Biochemist: The target is riboflavin kinase: MRSLPFFCRGQVVRGFGRGSKQLGIPTANFPEQVVDNLPADVSTGIYYGWASVGSGEVHKMVVSIGWNPYYKNVKKSMETHIIHTFKEDFYGEILNVAIVGYLRPEKNFDSLESLISAIQGDIEEAKKQLDLPEHLKLKDDNFFQVSKSKIMNGH

The starting binder is: MDKLKFKSKEEEELYYKKEDAEEEVYEELKENGGKPVESMWKRLSEYFSEDMAAYVLYSLEQYYKER

Structural biologist: Every structure and outcome here is computed, and none is measured.

Biochemist: The first step combines E19D, S49A and E50D. Binder Glu19 grazes the target's Arg14 loop, Ser49 grazes target Ser64 and Glu106, and Glu50 hydrogen-bonds to target Phe109's backbone. Does this variant lose affinity?

Structural biologist: No, predicted affinity is preserved. Ala49 meets target Gly66, while Asp50 gives up the hydrogen bond, which seems dispensable here. The starting design remains the incumbent, the best so far.

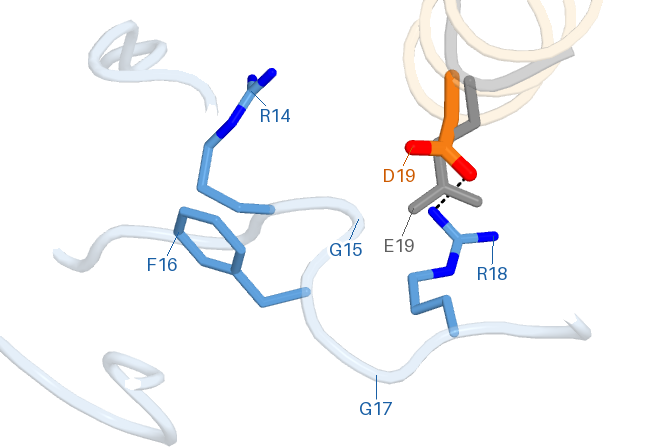
E19D beside target Arg14 to Arg18, with the old side chain gray, the new one orange and target residues blue. Each close-up shows one of several predicted models, with close polar atoms joined by dashes; only those that persist from model to model count as bonds in the text.

Biochemist: Binder Lys18, in helix 1, sits near the like-charged target Arg14. Does K18W weaken the interaction?

Structural biologist: Yes, it weakens the modelled interaction, so lysine stays. Tryptophan rests against that arginine and removes the apparent repulsion, so the contacts don't explain the loss.

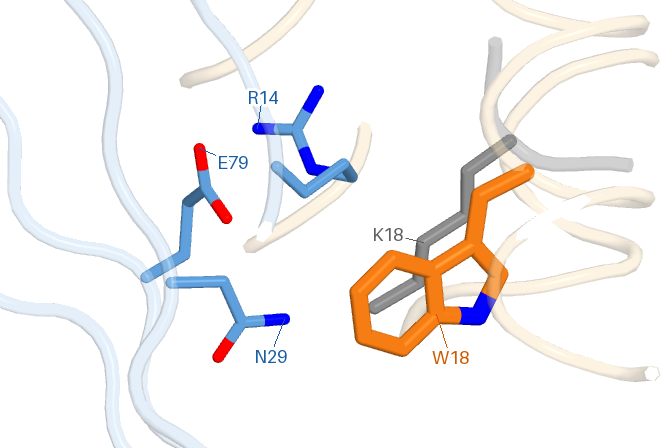
K18W with target Arg14, Asn29 and Glu79.

Biochemist: One turn along, binder Glu22 forms a salt bridge with target Arg14. Where does E22A stand relative to the incumbent?

Structural biologist: Level in predicted binding, and ties aren't carried forward. Ala22 contacts target Phe16, as do binder Glu19 and Phe48, perhaps offsetting the lost bridge.

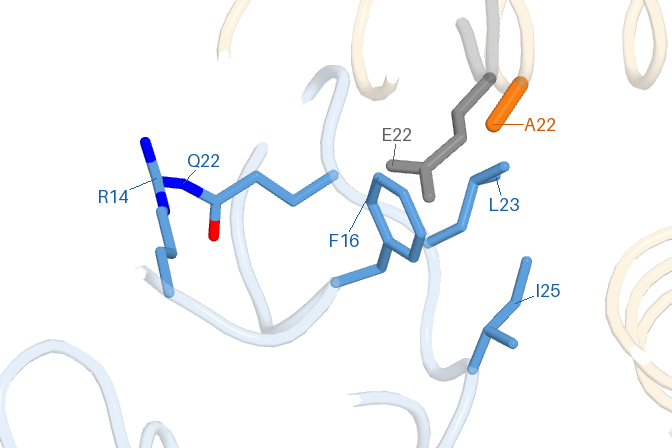
E22A with target Arg14, Phe16 and Leu23.

Biochemist: Binder Ser49, in the loop before helix 3, only brushes the target. Would S49I change binding?

Structural biologist: No, predicted binding is essentially the same. Isoleucine lies against target Ser64 to Gly66, Ser77 and Glu79, but binder Met52 loses contact with target Ser77 and Met78, suggesting a trade.

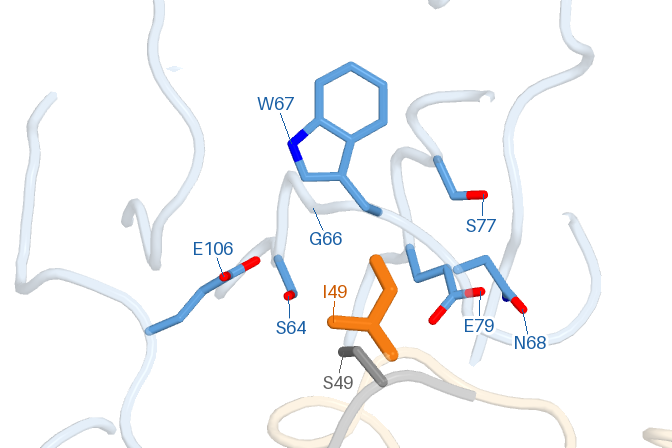
S49I with target Ser64, Gly66, Ser77 and Glu79.

Biochemist: Binder Lys17 in helix 1 and Glu38 and Glu46 in helix 2 skim target Tyr70, Leu112 and Pro69, respectively. Would K17V, E38D and E46F together raise or lower binding?

Structural biologist: Neither, by prediction. All three replacements stay peripheral, probably burying too little surface to matter.

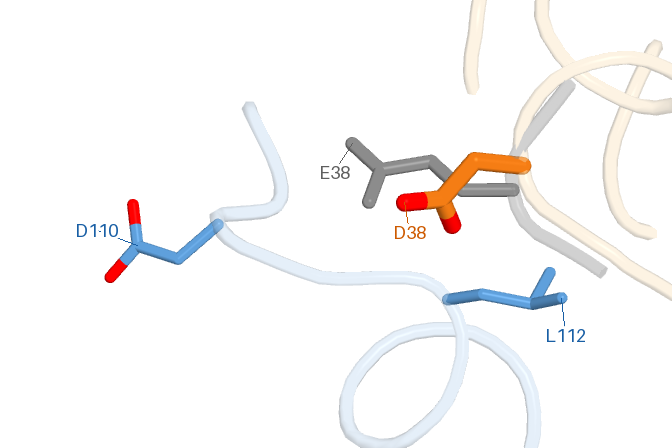
E38D with target Asp110 and Leu112.

Biochemist: Next come K30E, D51N and M52A. Binder Lys30 has no stable contact. In helix 3, Asp51 pairs with target Arg104 but lies near target Glu106, and Met52 covers target Ser64 and Ser77 to Glu79. Does this variant lose affinity?

Structural biologist: No, it gains predicted affinity and becomes the incumbent. Asn51 hydrogen-bonds to target Arg104, keeps the bond to target Lys107's backbone and rests against target Glu106. Ala52 touches only target Glu79. Less charge repulsion or less crowding may help, but no substitution can be credited alone.

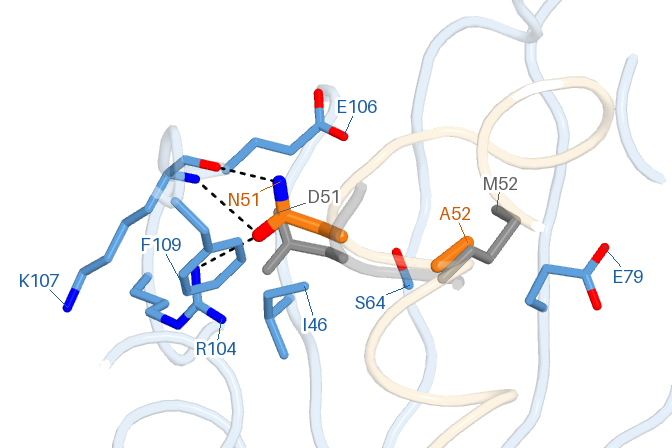
D51N and M52A with target Glu79, Arg104, Glu106 and Lys107.

Biochemist: Binder Glu19 now skims target Gly15, Ser49 meets target Gly66, and Ser59 in helix 3 hydrogen-bonds to target His81. Do E19Y, S49L and S59H weaken the interaction?

Structural biologist: Yes, the predicted interaction weakens, and they are dropped. Tyr19 meets target Arg18, Leu49 sits much as isoleucine did, and His59 trades target His81 for the backbone of target Leu23 and Gly24. The binder shifts, possibly to accommodate the larger histidine, though the cause isn't isolated.

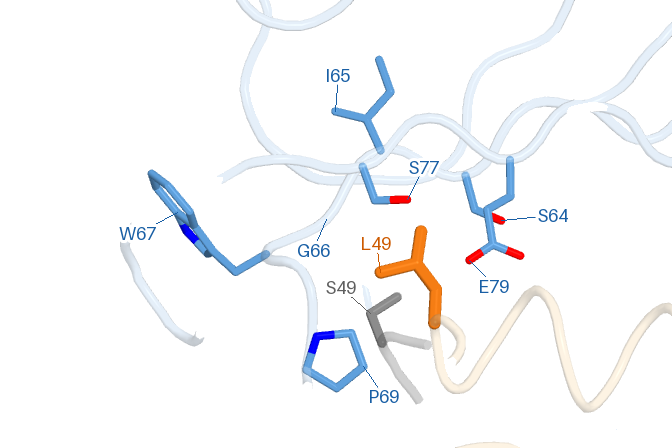
S49L with target Ser64, Ile65, Gly66, Ser77 and Glu79.

Biochemist: The binder's terminal Arg67 makes no lasting contact. Where does R67Y stand against the incumbent?

Structural biologist: Level, as modelled. Tyrosine reaches target Thr85 and hydrogen-bonds to the backbone of target Phe86 and Lys87. Binder Glu66 loses its bond to that threonine, which may cancel the benefit.

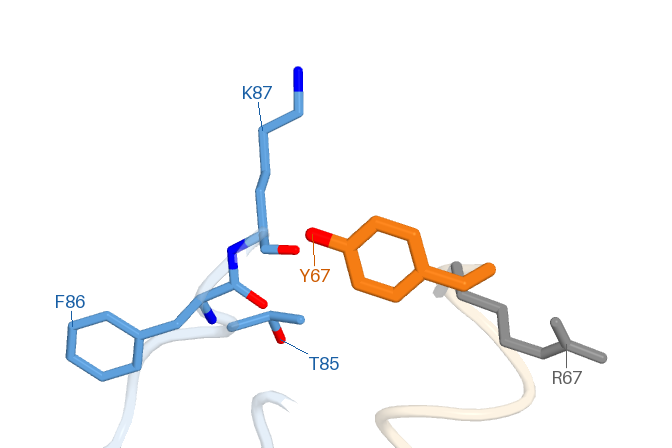
R67Y with target Thr85, Phe86 and Lys87.

Biochemist: Binder Glu10 touches target Tyr71, Glu19 remains peripheral, and Ala54 in helix 3 faces target Leu115 and Ile119. Would E10K, E19D and A54E change binding?

Structural biologist: Yes, predicted binding is weaker, so the incumbent stands. Lys10 adds target Tyr70, Asp19 meets target Gly15, and Glu54 presses against target Phe109 and Leu115. A carboxylate among hydrophobic side chains is the likeliest cost, although the other substitutions could contribute.

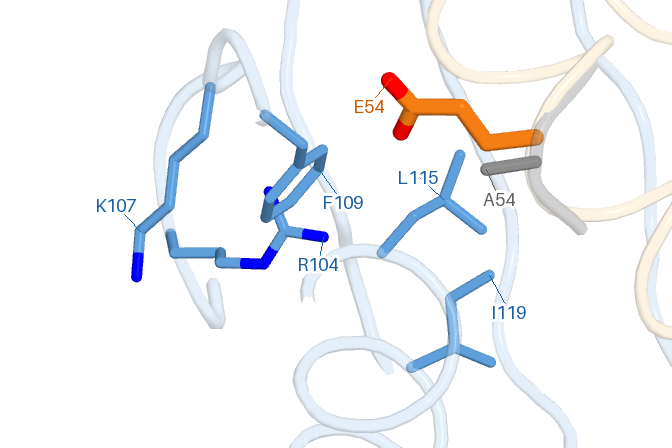
A54E with target Phe109, Leu115 and Ile119.

Biochemist: Binder Glu66, ending helix 3, hydrogen-bonds to target Thr85. Would E66N raise or lower binding?

Structural biologist: Neither is expected. Asparagine keeps that bond, so the charge seems unnecessary.

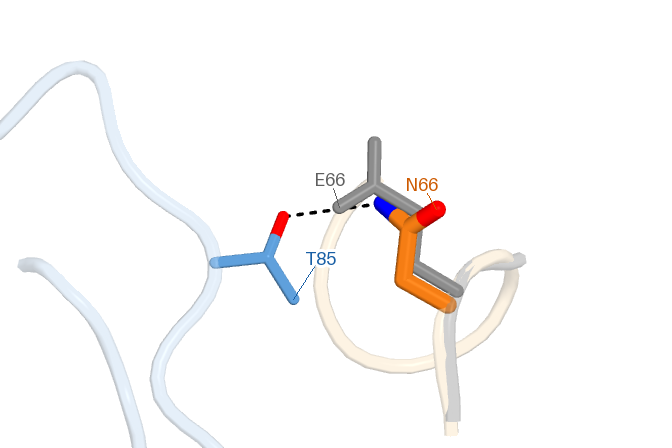
E66N with target Thr85.

Biochemist: Now E11W, E46S and F48E. Binder Glu11 bonds to target Glu32's backbone, Glu46 skims target Pro69 and Tyr70, and the loop residue Phe48 leans on target Glu79. Does this variant lose affinity?

Structural biologist: No, computed affinity holds. Trp11 spreads across target Glu32, Tyr71 and Lys75, while Glu48 brings negative charge near target Glu79 and some packing on target Tyr70 disappears. Gains and losses may balance.

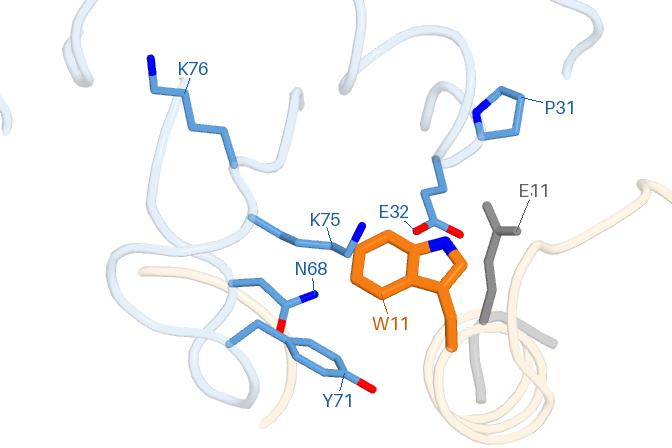
E11W with target Glu32, Tyr71 and Lys75.

Biochemist: Does E46Q alone, at that glancing contact with target Pro69 and Tyr70, weaken the interaction?

Structural biologist: No, the predicted interaction is essentially unaffected. Glutamine stays as marginal as phenylalanine and serine did, suggesting a tolerant position.

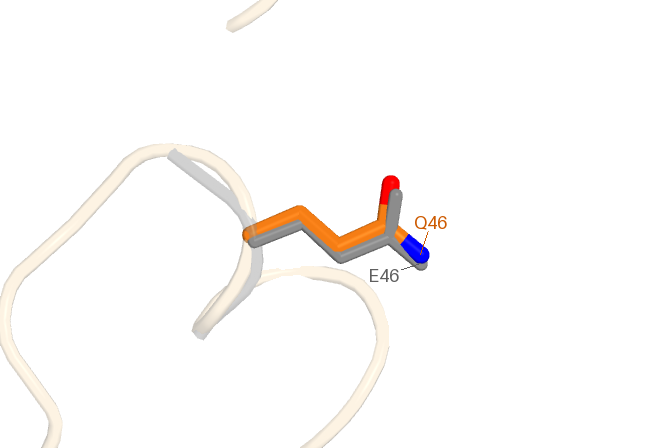
E46Q, with no target residue near enough to draw.

Biochemist: Binder Ala54 rests its methyl group on target Leu115 and Ile119. Where does A54G stand against the incumbent?

Structural biologist: Ahead in predicted binding, making it the new incumbent. Glycine scarcely reaches those residues, while binder Trp41 gains contact with target Ser111. Glycine usually destabilizes helices, but removing the methyl may let this one settle better against the target.

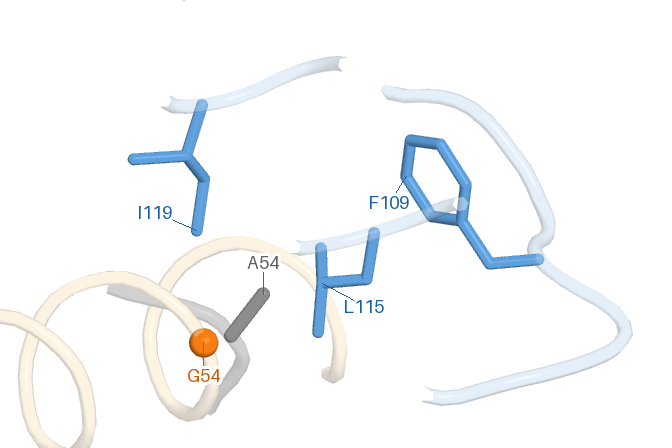
A54G with target Phe109, Leu115 and Ile119.

Biochemist: Binder Val37, in the loop before helix 2, brushes target Leu112. Would V37I change binding?

Structural biologist: No, not appreciably in the prediction. Isoleucine makes the same faint contact, so its extra carbon probably buries little.

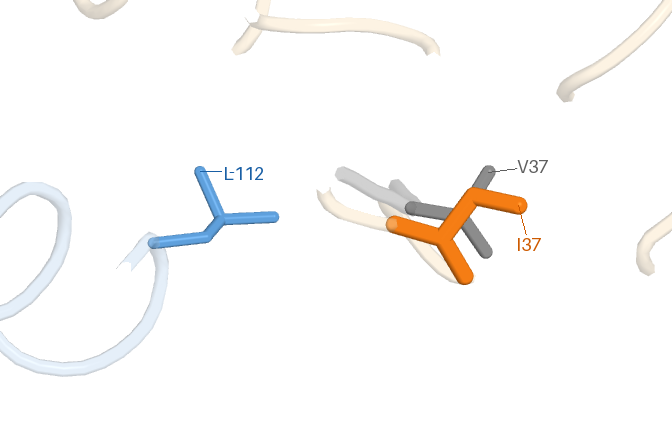
V37I with target Leu112.

Biochemist: Binder Glu23, in helix 1, touches target Phe16 and bonds to target Gly17's backbone. Would E23W raise or lower binding?

Structural biologist: Neither, by prediction. Tryptophan instead lies against target Gln22 and Leu23, apparently an even exchange.

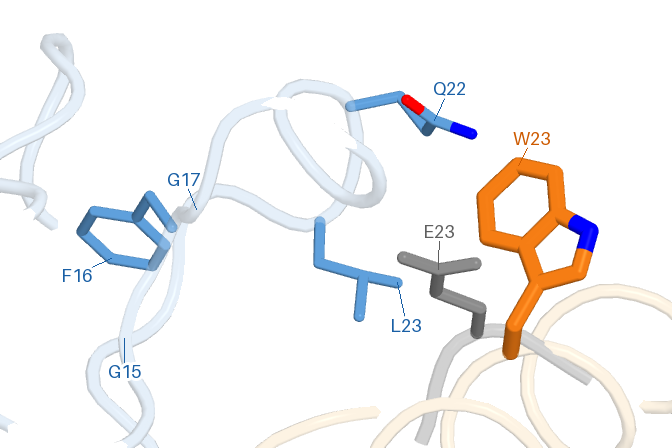
E23W with target Phe16, Gly17, Gln22 and Leu23.

Biochemist: Binder Arg67 now just reaches target Lys87. Does the R67L variant lose affinity?

Structural biologist: No, modelled affinity is preserved. Leucine finds no consistent partner, which, alongside the tyrosine result, suggests the terminus contributes little.

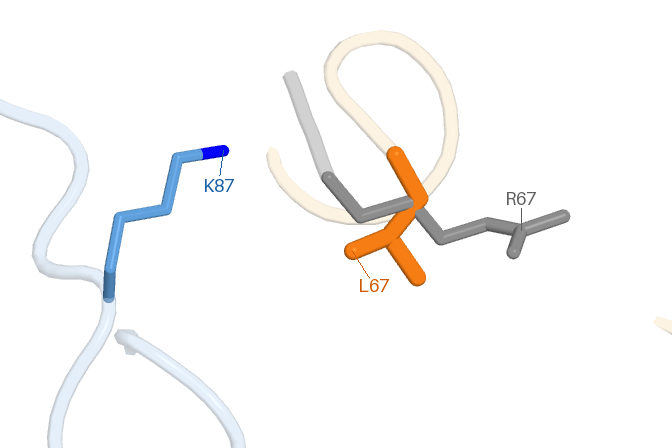
R67L with target Lys87.

Biochemist: Binder Gly54 lightly contacts target Leu115 and Ile119. Does G54F weaken the interaction?

Structural biologist: Yes, the predicted interaction is far weaker, so glycine stays. Phenylalanine contacts target Leu112, Leu115, Ile116 and Ile119, but binder Trp41 loses target Phe109 and Ser111. Although its chemistry suits this hydrophobic patch, the ring probably wedges the surfaces apart.

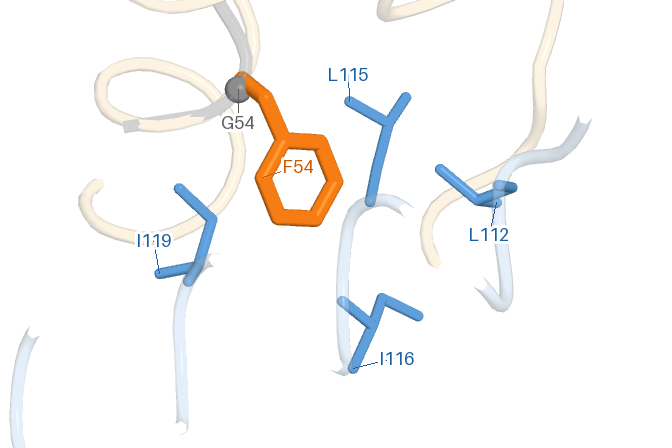
G54F with target Leu112, Leu115, Ile116 and Ile119.

Biochemist: Binder Glu11, in helix 1, bonds to target Glu32's backbone despite their like charges. Where does E11K stand against the incumbent?

Structural biologist: Level in computed binding. Lysine still touches that glutamate but loses the bond and approaches target Lys75, perhaps swapping one repulsion for another.

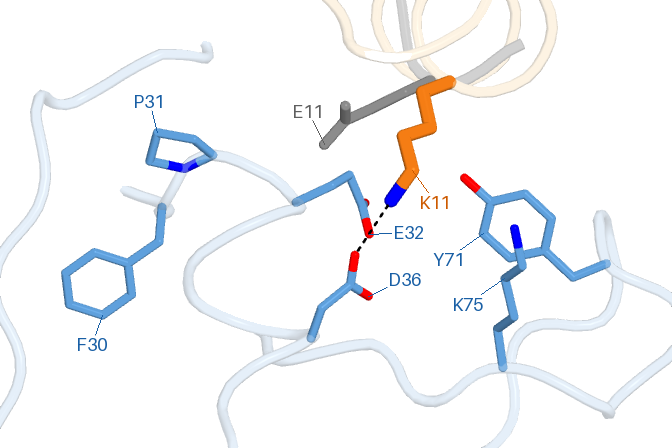
E11K with target Glu32 and Lys75.

Biochemist: Binder Glu19 now touches target Val13, Asn51 bonds to target Arg104, and Tyr63 in helix 3 covers target Leu23 to Ile25. Would E19V, N51E and Y63R change binding?

Structural biologist: No, predicted binding is about the same. Val19 loses contact, and Arg63 lies along target Leu23, Gly24 and Pro26. Glu51 forms a salt bridge with target Arg104 while sitting near target Glu106, so a neutral residue there doesn't appear essential.

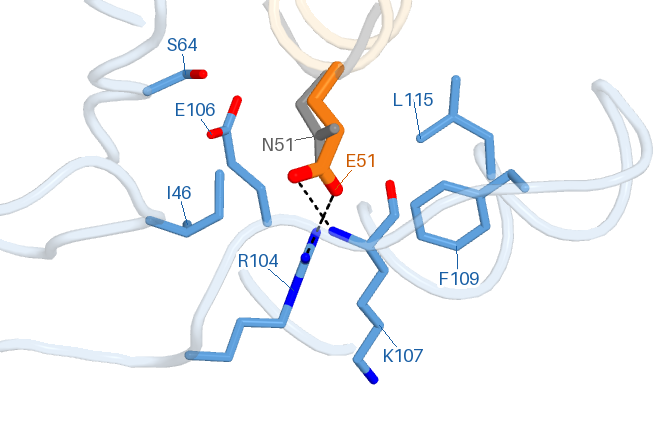
N51E with target Arg104, Glu106, Lys107 and Phe109.

Biochemist: Which design is best overall?

Structural biologist: The one carrying K30E, D51N, M52A and A54G, predicted to bind far better than the start: MDKLKFKSKEEEELYYKKEDAEEEVYEELEENGGKPVESMWKRLSEYFSENAAGYVLYSLEQYYKER

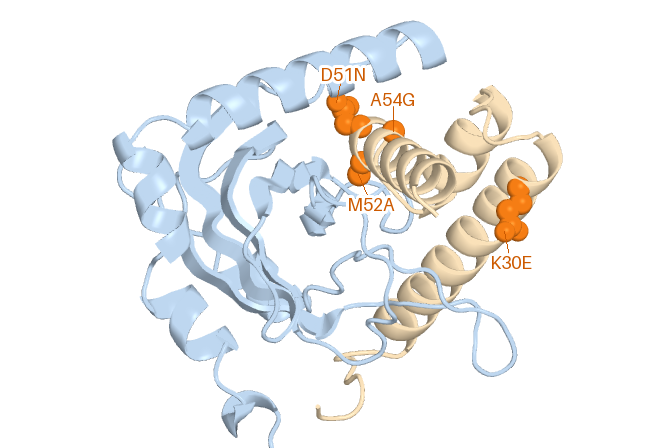
The final complex, with the target pale blue, the binder pale orange and the substituted side chains as orange spheres.

Biochemist: What does this target want from a binder?

Structural biologist: The predictions favor a closely seated helix 3 with large hydrophobic residues around a tiny one at position 54. Binder Trp41 covers target Phe109, Leu112 and Leu115. Binder Tyr55 contacts target Ile46, Val62, His81 and Ile119 and hydrogen-bonds to target Asp122, while binder Tyr58 meets target Ile119 and Ile123. These aromatics are never substituted, so their importance is inferred from contacts.

At binder position 54, glycine is favored over alanine, phenylalanine is strongly disfavored, and glutamate is suspect. Position 51 seems to suit a polar partner for target Arg104 and the Lys107 backbone, with Asn51 and the small Ala52 favored as part of one combination. The predictions also favor keeping binder Lys18, which pairs with target Glu79 in the final design, and, less certainly, the small Ser59. Avoid adding bulk merely to make contacts: larger residues at binder positions 23 and 49 find new partners without improving predicted binding.